The starting design is a nanobody that sits against a largely helical site on its target, the carrier domain of polyketide synthase ThaH from Burkholderia thailandensis.

Target sequence: GLVGGLEGEVLALWRETLKVGDIGPTDGFFDAGGDSILAVALAARIEQRFGVTFSATTLFKYACVRDIAGYIASAE

Starting nanobody: DVQLVESGGGLVQPGGSLRLSCAASESVIRKNVMAWYRQGPGEQRELVAVILKDGSTLYADSVKGRFTISRDNAKNMVYLLMSNLRPEDTAVYYCNRLNRRPWGQGTQVTVSS

Here is the predicted structure of the unmutated complex.
Amino acid sequence: GLVGGLEGEVLALWRETLKVGDIGPTDGFFDAGGDSILAVALAARIEQRFGVTFSATTLFKYACVRDIAGYIASAE
Amino acid sequence: DVQLVESGGGLVQPGGSLRLSCAASESVIRKNVMAWYRQGPGEQRELVAVILKDGSTLYADSVKGRFTISRDNAKNMVYLLMSNLRPEDTAVYYCNRLNRRPWGQGTQVTVSS
């Protein structure tokens, strides 16, 4: 589905940023080996790919692929 | 100021087709990922289709294979071609960037026999 498609796109950016392949959609970024430098890099990739406003601070609130996809899709 | 104007809605029988149009300033459409959302009676607005900057597209399962999002940068337009329409597609349809305000007024699509 669309949410699944967004999750897939976000997951690809995670894998590029963290250089890991074994990640589920509910795994936390920092639990999966992310740090503050990698958070900035991932946030920039997300902003570039989707055109949303997304920072490393946003990642602290939406710390897994599923939560990030929900943020991107928000209709508020 | 970002302005979004949706059009092309109407009353259509099940199985019919409609093409929705979205006009916005040239820089908004060409510079942004664009999307269509819809809001059915008593429901929250939901994302149904996305076109990314590189032209790749994503669709909700409920519309996949029936709806096509497209962009014409020369005309500064985004479209949603809807085919094989069903009563559950009845909604006000909105175009926008992802997770951004403002919203346009939308265009009503009503699918009824």
């Amino acid at each position: 589905g669309l949410v699944g498609g967004l999750e897939g796109e976000v997951l690809a950016l995670w894998r590029e940023t963290l250089k890991v392949g074994d990640i589920g959609p509910t795994d936390g970024f920092f639990d999966a080996g992310g740090d503050s430098i990698l958070a900035v890099a991932l946030a920039a990739r997300i902003e570039q790919r989707f055109g949303v406003t997304f920072s490393a601070t946003t990642l602290f609130k939406y710390a897994c692929v599923r939560d990030i996809a929900g943020y991107i899709a928000s209709a508020e | 100021d970002v302005q979004l104007v949706e059009s092309g809605g109407g009353l259509v029988q099940p199985g019919g087709s409609l093409r929705l149009s979205c006009a916005a300033s040239e820089s908004v459409i060409r510079k942004n990922v664009m999307a269509w959302y819809r809001q059915g009676p008593g429901e929250q607005r939901e994302l149904v289709a996305v076109i990314l900057k590189d032209g790749s597209t994503l669709y909700a399962d409920s519309v996949k294979g029936r709806f096509t999002i497209s962009r014409d940068n020369a005309k500064n337009m985004v479209y949603l071609l809807m085919s094989n329409l069903r009563p559950e597609d009845t909604a006000v349809y909105y175009c926008n960037r992802l997770n951004r305000r403002p919203w346009g007024q939308g265009t009503q699509v009503t699918v009824s026999s």

Numbering is sequential along each chain rather than by an antibody scheme. Side chains from all three CDR loops gather around target Phe50, while framework residues meet both ends of the target chain. All structures and binding effects here are computed and would need testing in the laboratory. Each replacement is made in the current lead, the best design so far, and judged against it.

What happens with asparagine in place of Leu58, a CDR2 residue resting on target Gly5 and Leu6?

Result: Predicted affinity falls sharply, and no reliable pose emerges. A polar amide probably covers this nonpolar helix surface poorly.

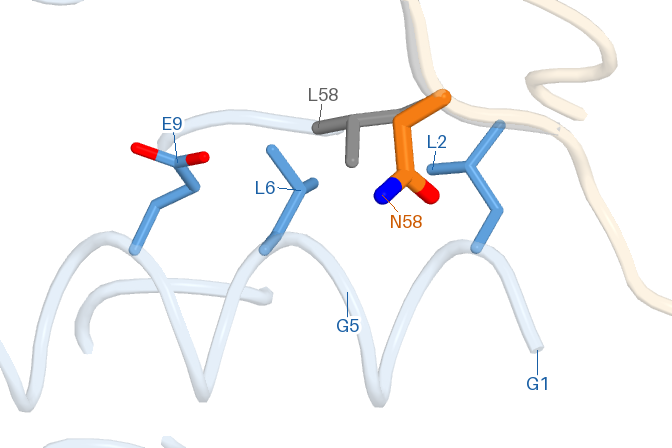
Asparagine in place of Leu58, overlaid on the earlier pose near target Gly5 and Leu6, with the old side chain gray, the new one orange and target residues blue. Only one of the repeated predictions is pictured each time, with dashes for its possible hydrogen bonds; the description keeps to bonds found in a majority of the models.

In CDR3, Arg101 hydrogen-bonds to the backbone of target Glu76. What does lysine in place of Arg101 do?

Result: Predicted affinity rises, and this variant becomes the current lead. Lysine keeps the positive charge but only grazes Glu76, while binder Val50 gains contact with target Leu2. The contacts do not clearly explain the gain.

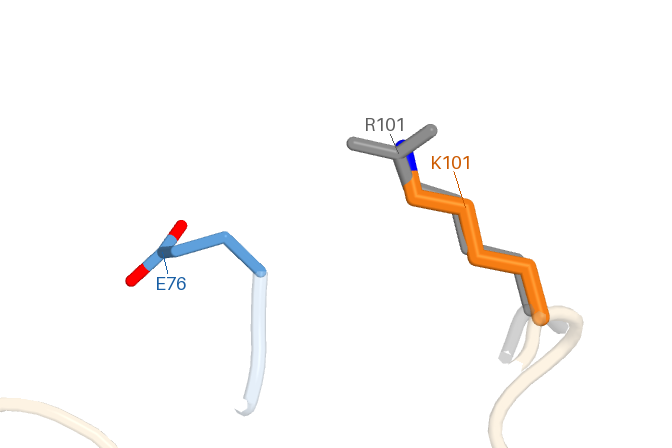
Lysine in place of Arg101, beside target Glu76.

How does leucine in place of Val50, the CDR2 residue now touching target Leu2, fare?

Result: There is a steep fall in predicted affinity. The leucine meets target Leu6 instead, suggesting that the longer side chain does not fit where valine sits.

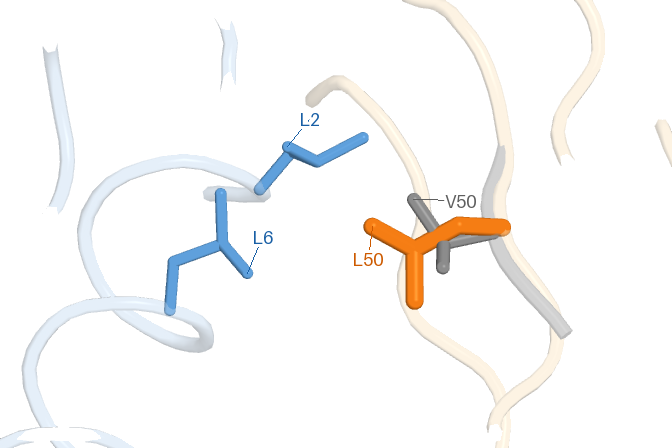
Leucine in place of Val50, with target Leu2 and Leu6.

Tyr59 in CDR2 shares a backbone-to-backbone hydrogen bond with target Leu2. What follows from aspartate in place of Tyr59?

Result: Predicted affinity falls. The bond survives, so the contacts leave the loss unexplained; a short, charged side chain may be unwelcome here.

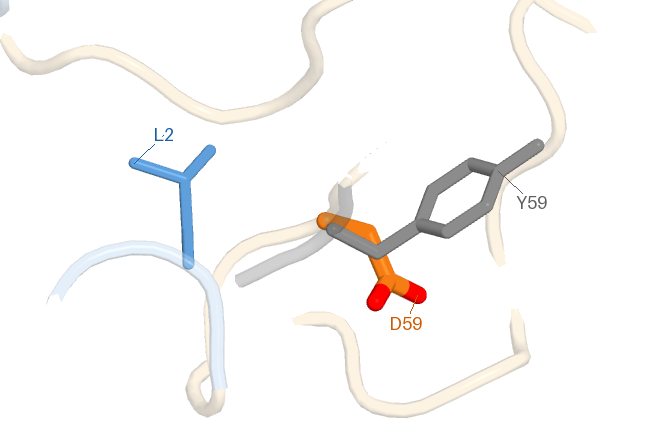
Aspartate in place of Tyr59, next to target Leu2.

What about serine in place of Asn99, which hydrogen-bonds from CDR3 to the backbone of target Tyr71?

Result: The variant has no dependable pose, and predicted affinity falls a long way. Serine may be too short to make the same bond.

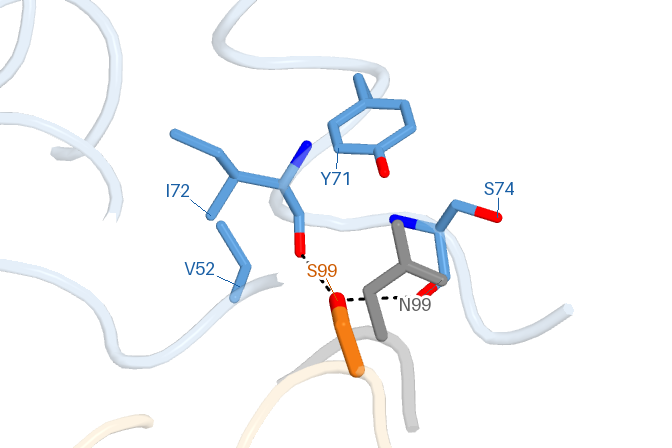
Serine in place of Asn99, near target Tyr71 and Ile72.

Leu52 in CDR2 lies against target Phe50. What is the effect of threonine in place of Leu52?

Result: Predicted affinity falls heavily, leaving the pose uncertain. Smaller and more polar, threonine likely offers the aromatic ring too little nonpolar surface.

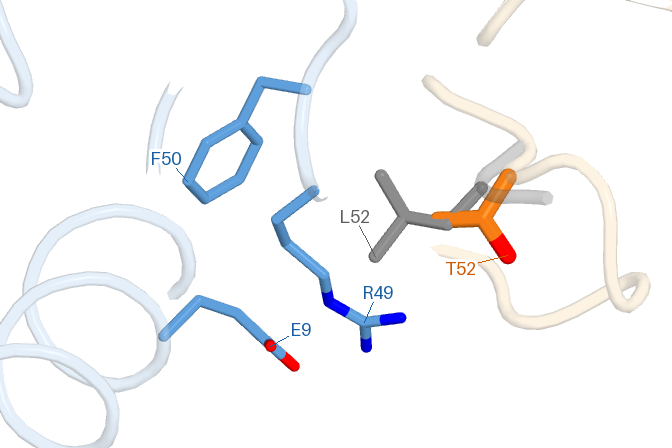
Threonine in place of Leu52, overlaid on the earlier pose by target Glu9, Arg49 and Phe50.

What comes of aspartate in place of Lys101, the CDR3 residue that grazes target Glu76?

Result: A large fall in predicted affinity follows, with no trustworthy pose. Repulsion is a plausible cause, since the replacement puts a negative charge near an acidic residue.

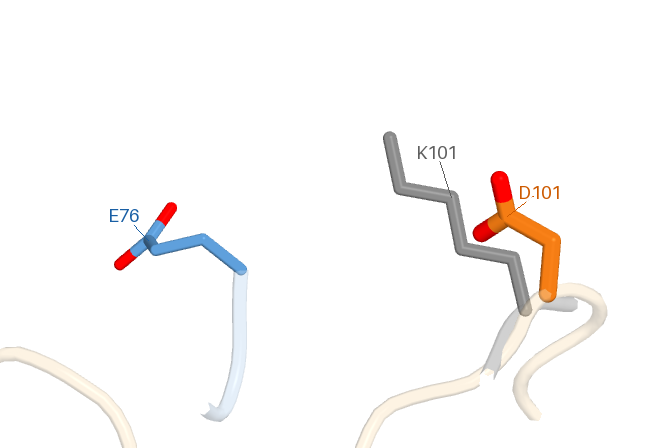
Aspartate in place of Lys101, overlaid on the earlier pose beside target Glu76.

How does the design respond to phenylalanine in place of Leu52, again at the CDR2 contact with target Phe50?

Result: Predicted affinity rises, making this the current lead, with Lys101 carried along. The ring reaches target Glu9 and Arg49 as well as Phe50, and that broader coverage probably helps. Binder Ser56 gains a hydrogen bond to Arg49, and binder Ala60 meets target Leu2. Meanwhile, binder Val50 loses Leu2, and binder Lys53 loses its hydrogen bond to the backbone of target Gln48.

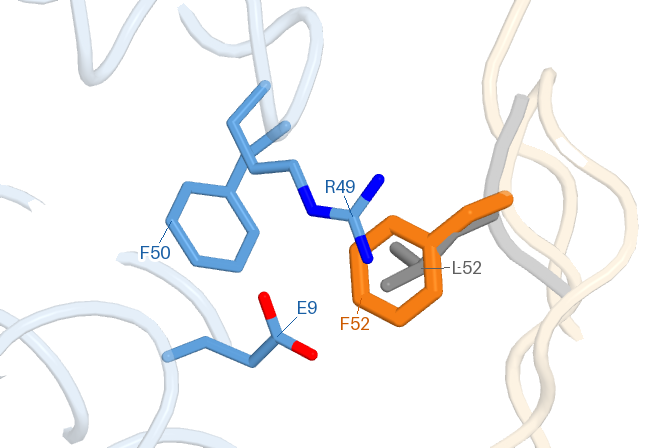
Phenylalanine in place of Leu52, with target Glu9, Arg49 and Phe50.

Leu58 still covers target Gly5 and Leu6. What does glutamate in place of Leu58 bring?

Result: Predicted affinity falls steeply, and the pose is unresolved. As with asparagine, a polar group seems ill suited to this patch, and nearby target Glu9 may also repel the charge.

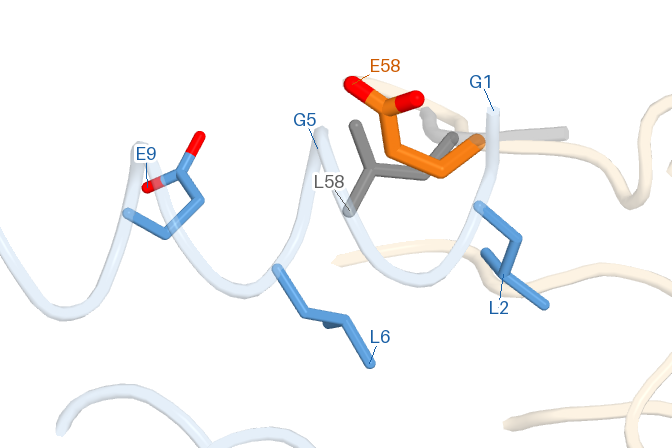
Glutamate in place of Leu58, overlaid on the earlier pose near target Gly5, Leu6 and Glu9.

In CDR3, Leu98 leans on target Phe50. What changes with isoleucine in place of Leu98?

Result: Predicted affinity falls. Isoleucine touches target Val52 and Ile72 instead of Phe50, and binder Tyr59 loses its backbone bond to target Leu2. Branching closer to the backbone may steer the side chain away from the ring.

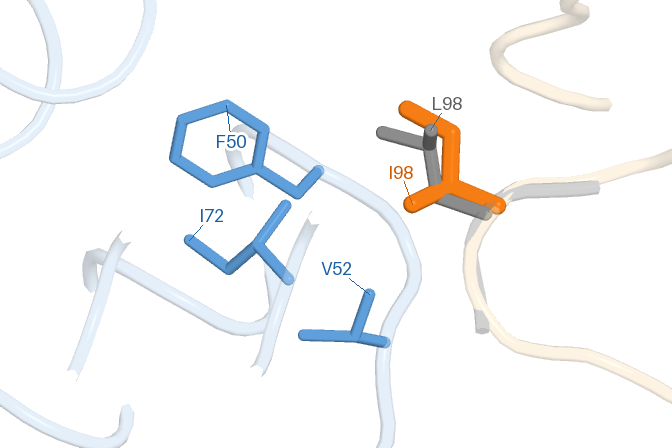
Isoleucine in place of Leu98, among target Phe50, Val52 and Ile72.

What happens with leucine in place of Val33, the CDR1 contact with target Phe50?

Result: The fall in predicted affinity is large. Leucine still touches Phe50, but binder Ser56 loses its bond to target Arg49. The extra bulk may push neighboring residues out of position.

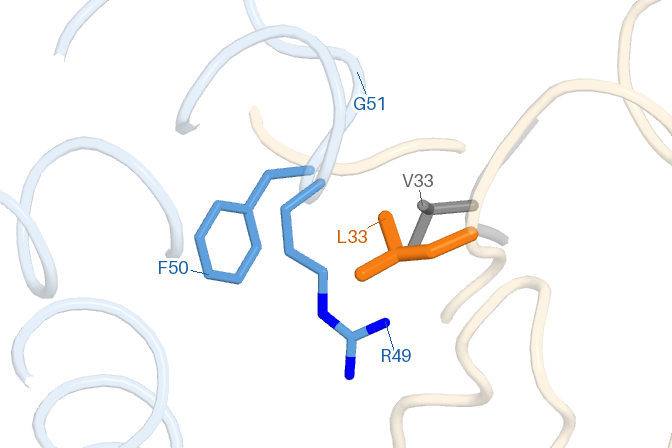
Leucine in place of Val33, near target Arg49 and Phe50.

Asp54 in CDR2 forms a salt bridge with target Arg49. How does glycine in place of Asp54 fare?

Result: Predicted affinity falls markedly. Glycine makes no lasting target contact, and the bond from binder Ser56 to Arg49 also disappears. The salt bridge likely holds the arginine where both binder residues can reach it.

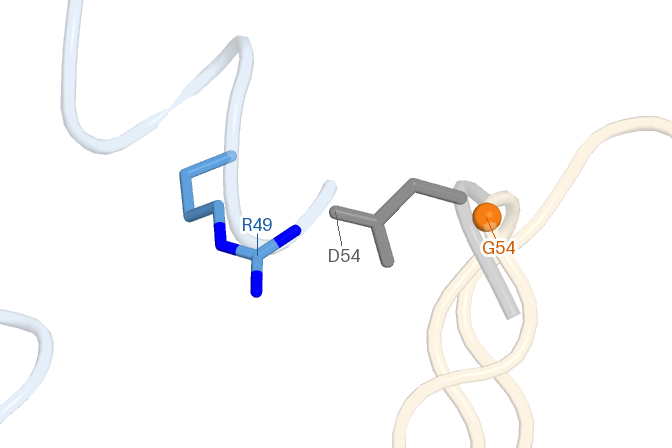
Glycine in place of Asp54, facing target Arg49.

What about asparagine in place of Leu98, the CDR3 residue against target Phe50?

Result: No convincing pose is found, and predicted affinity falls sharply. Together with the isoleucine variant, this suggests that the position needs both leucine's shape and its nonpolar character.

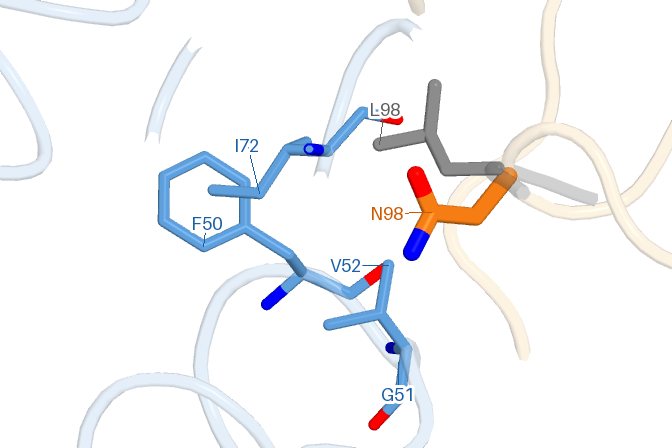
Asparagine in place of Leu98, overlaid on the earlier pose near target Phe50, Val52 and Ile72.

Tyr59 meets target Leu2 through its backbone. What does phenylalanine in place of Tyr59 do?

Result: Predicted affinity holds about level, and the current lead stays. The backbone bond remains, so the tyrosine hydroxyl appears dispensable.

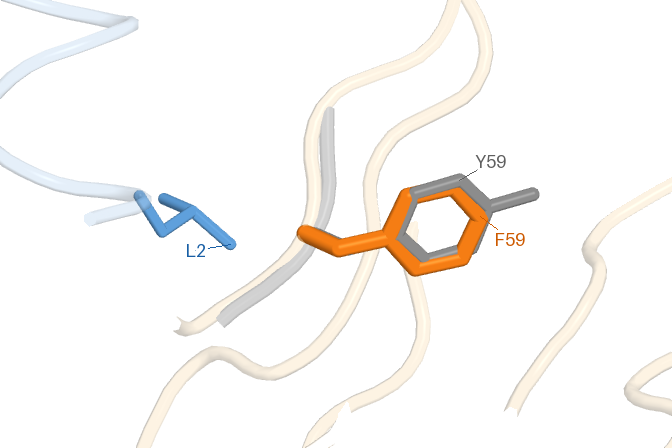
Phenylalanine in place of Tyr59, next to target Leu2.

And leucine in place of Tyr59, at that same backbone contact?

Result: Again predicted affinity is essentially unchanged, and the replacement is not kept. Leucine only brushes target Gly1 and Leu2, without the bond. Since aspartate keeps the bond yet fares worse, a sizeable uncharged side chain may matter more than the bond itself.

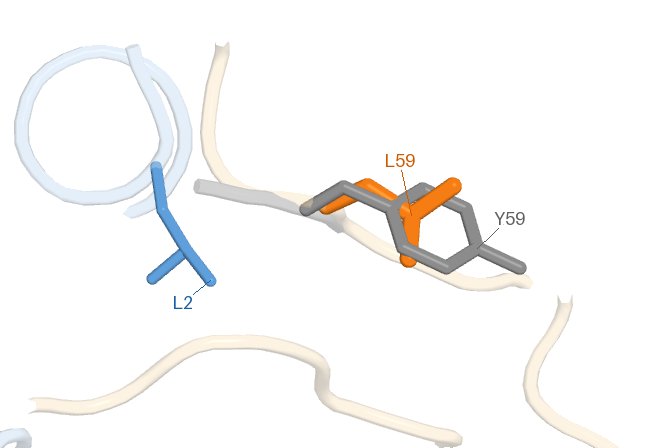
Leucine in place of Tyr59, next to target Leu2.

What follows from aspartate in place of Asn99, the CDR3 partner of target Tyr71's backbone?

Result: Predicted affinity falls far, with no reliable pose. Aspartate matches asparagine in size, but its charged side chain cannot donate a hydrogen bond. With serine also faring badly, the position seems to need both the amide's reach and its donor group.

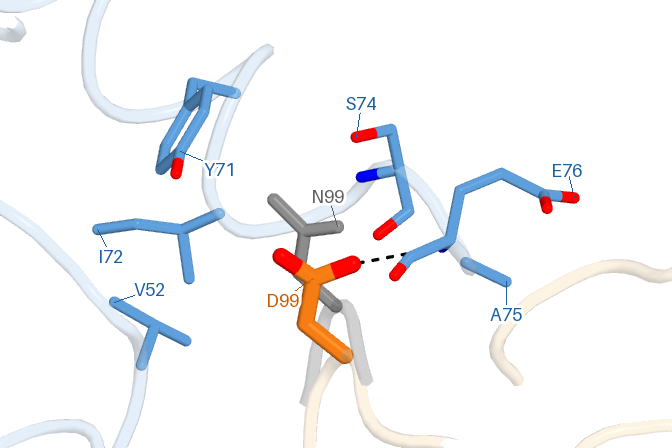
Aspartate in place of Asn99, near target Tyr71, Ser74 and Glu76.

Arg100 in CDR3 hydrogen-bonds to the backbone of target Gly51. What is the effect of histidine in place of Arg100?

Result: Predicted affinity rises, and this variant becomes the current lead. Histidine only lightly touches target Gly51 and Val52. Elsewhere, binder Lys53 regains its bond to target Gln48 and binder Lys101 settles against target Glu76, while binder Tyr59 loses its bond to target Leu2. The gain may come from these wider shifts more than from histidine's own contacts.

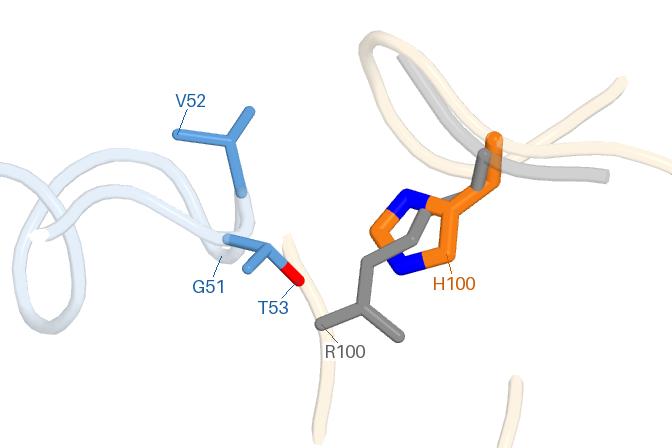
Histidine in place of Arg100, near target Gly51, Val52 and Thr53.

That variant is the best overall, carrying Phe52, His100 and Lys101. Its interface is modelled with confidence, and its predicted affinity is far above that of the starting design.

Final nanobody: DVQLVESGGGLVQPGGSLRLSCAASESVIRKNVMAWYRQGPGEQRELVAVIFKDGSTLYADSVKGRFTISRDNAKNMVYLLMSNLRPEDTAVYYCNRLNHKPWGQGTQVTVSS

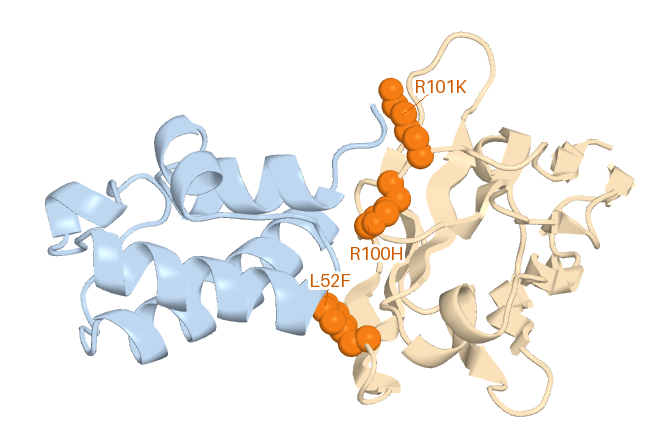
The whole final complex, with the target pale blue, the binder pale orange and the side chains that differ from the start as orange spheres.

The predictions favor a closely fitted nonpolar cluster around target Phe50: a compact valine at binder position 33, a broad phenylalanine at 52 and leucine at 98. On the target's first helix, they favor binder Leu58 over Gly5 and Leu6, with the smaller Val50 beside Leu2. Two polar anchors complete the fit: binder Asp54, joined by Ser56, at target Arg49, and binder Asn99 at the backbone of target Tyr71.

At the edge, histidine is preferred to arginine at binder position 100, and lysine suits 101, near target Glu76. Binder position 59 accepts tyrosine, phenylalanine or leucine. The predictions argue against polar side chains at binder positions 52, 58 and 98, extra bulk at 33 and 50, isoleucine at 98, serine at 99, removal of the Asp54 side chain, and negative charge at 59, 99 or 101.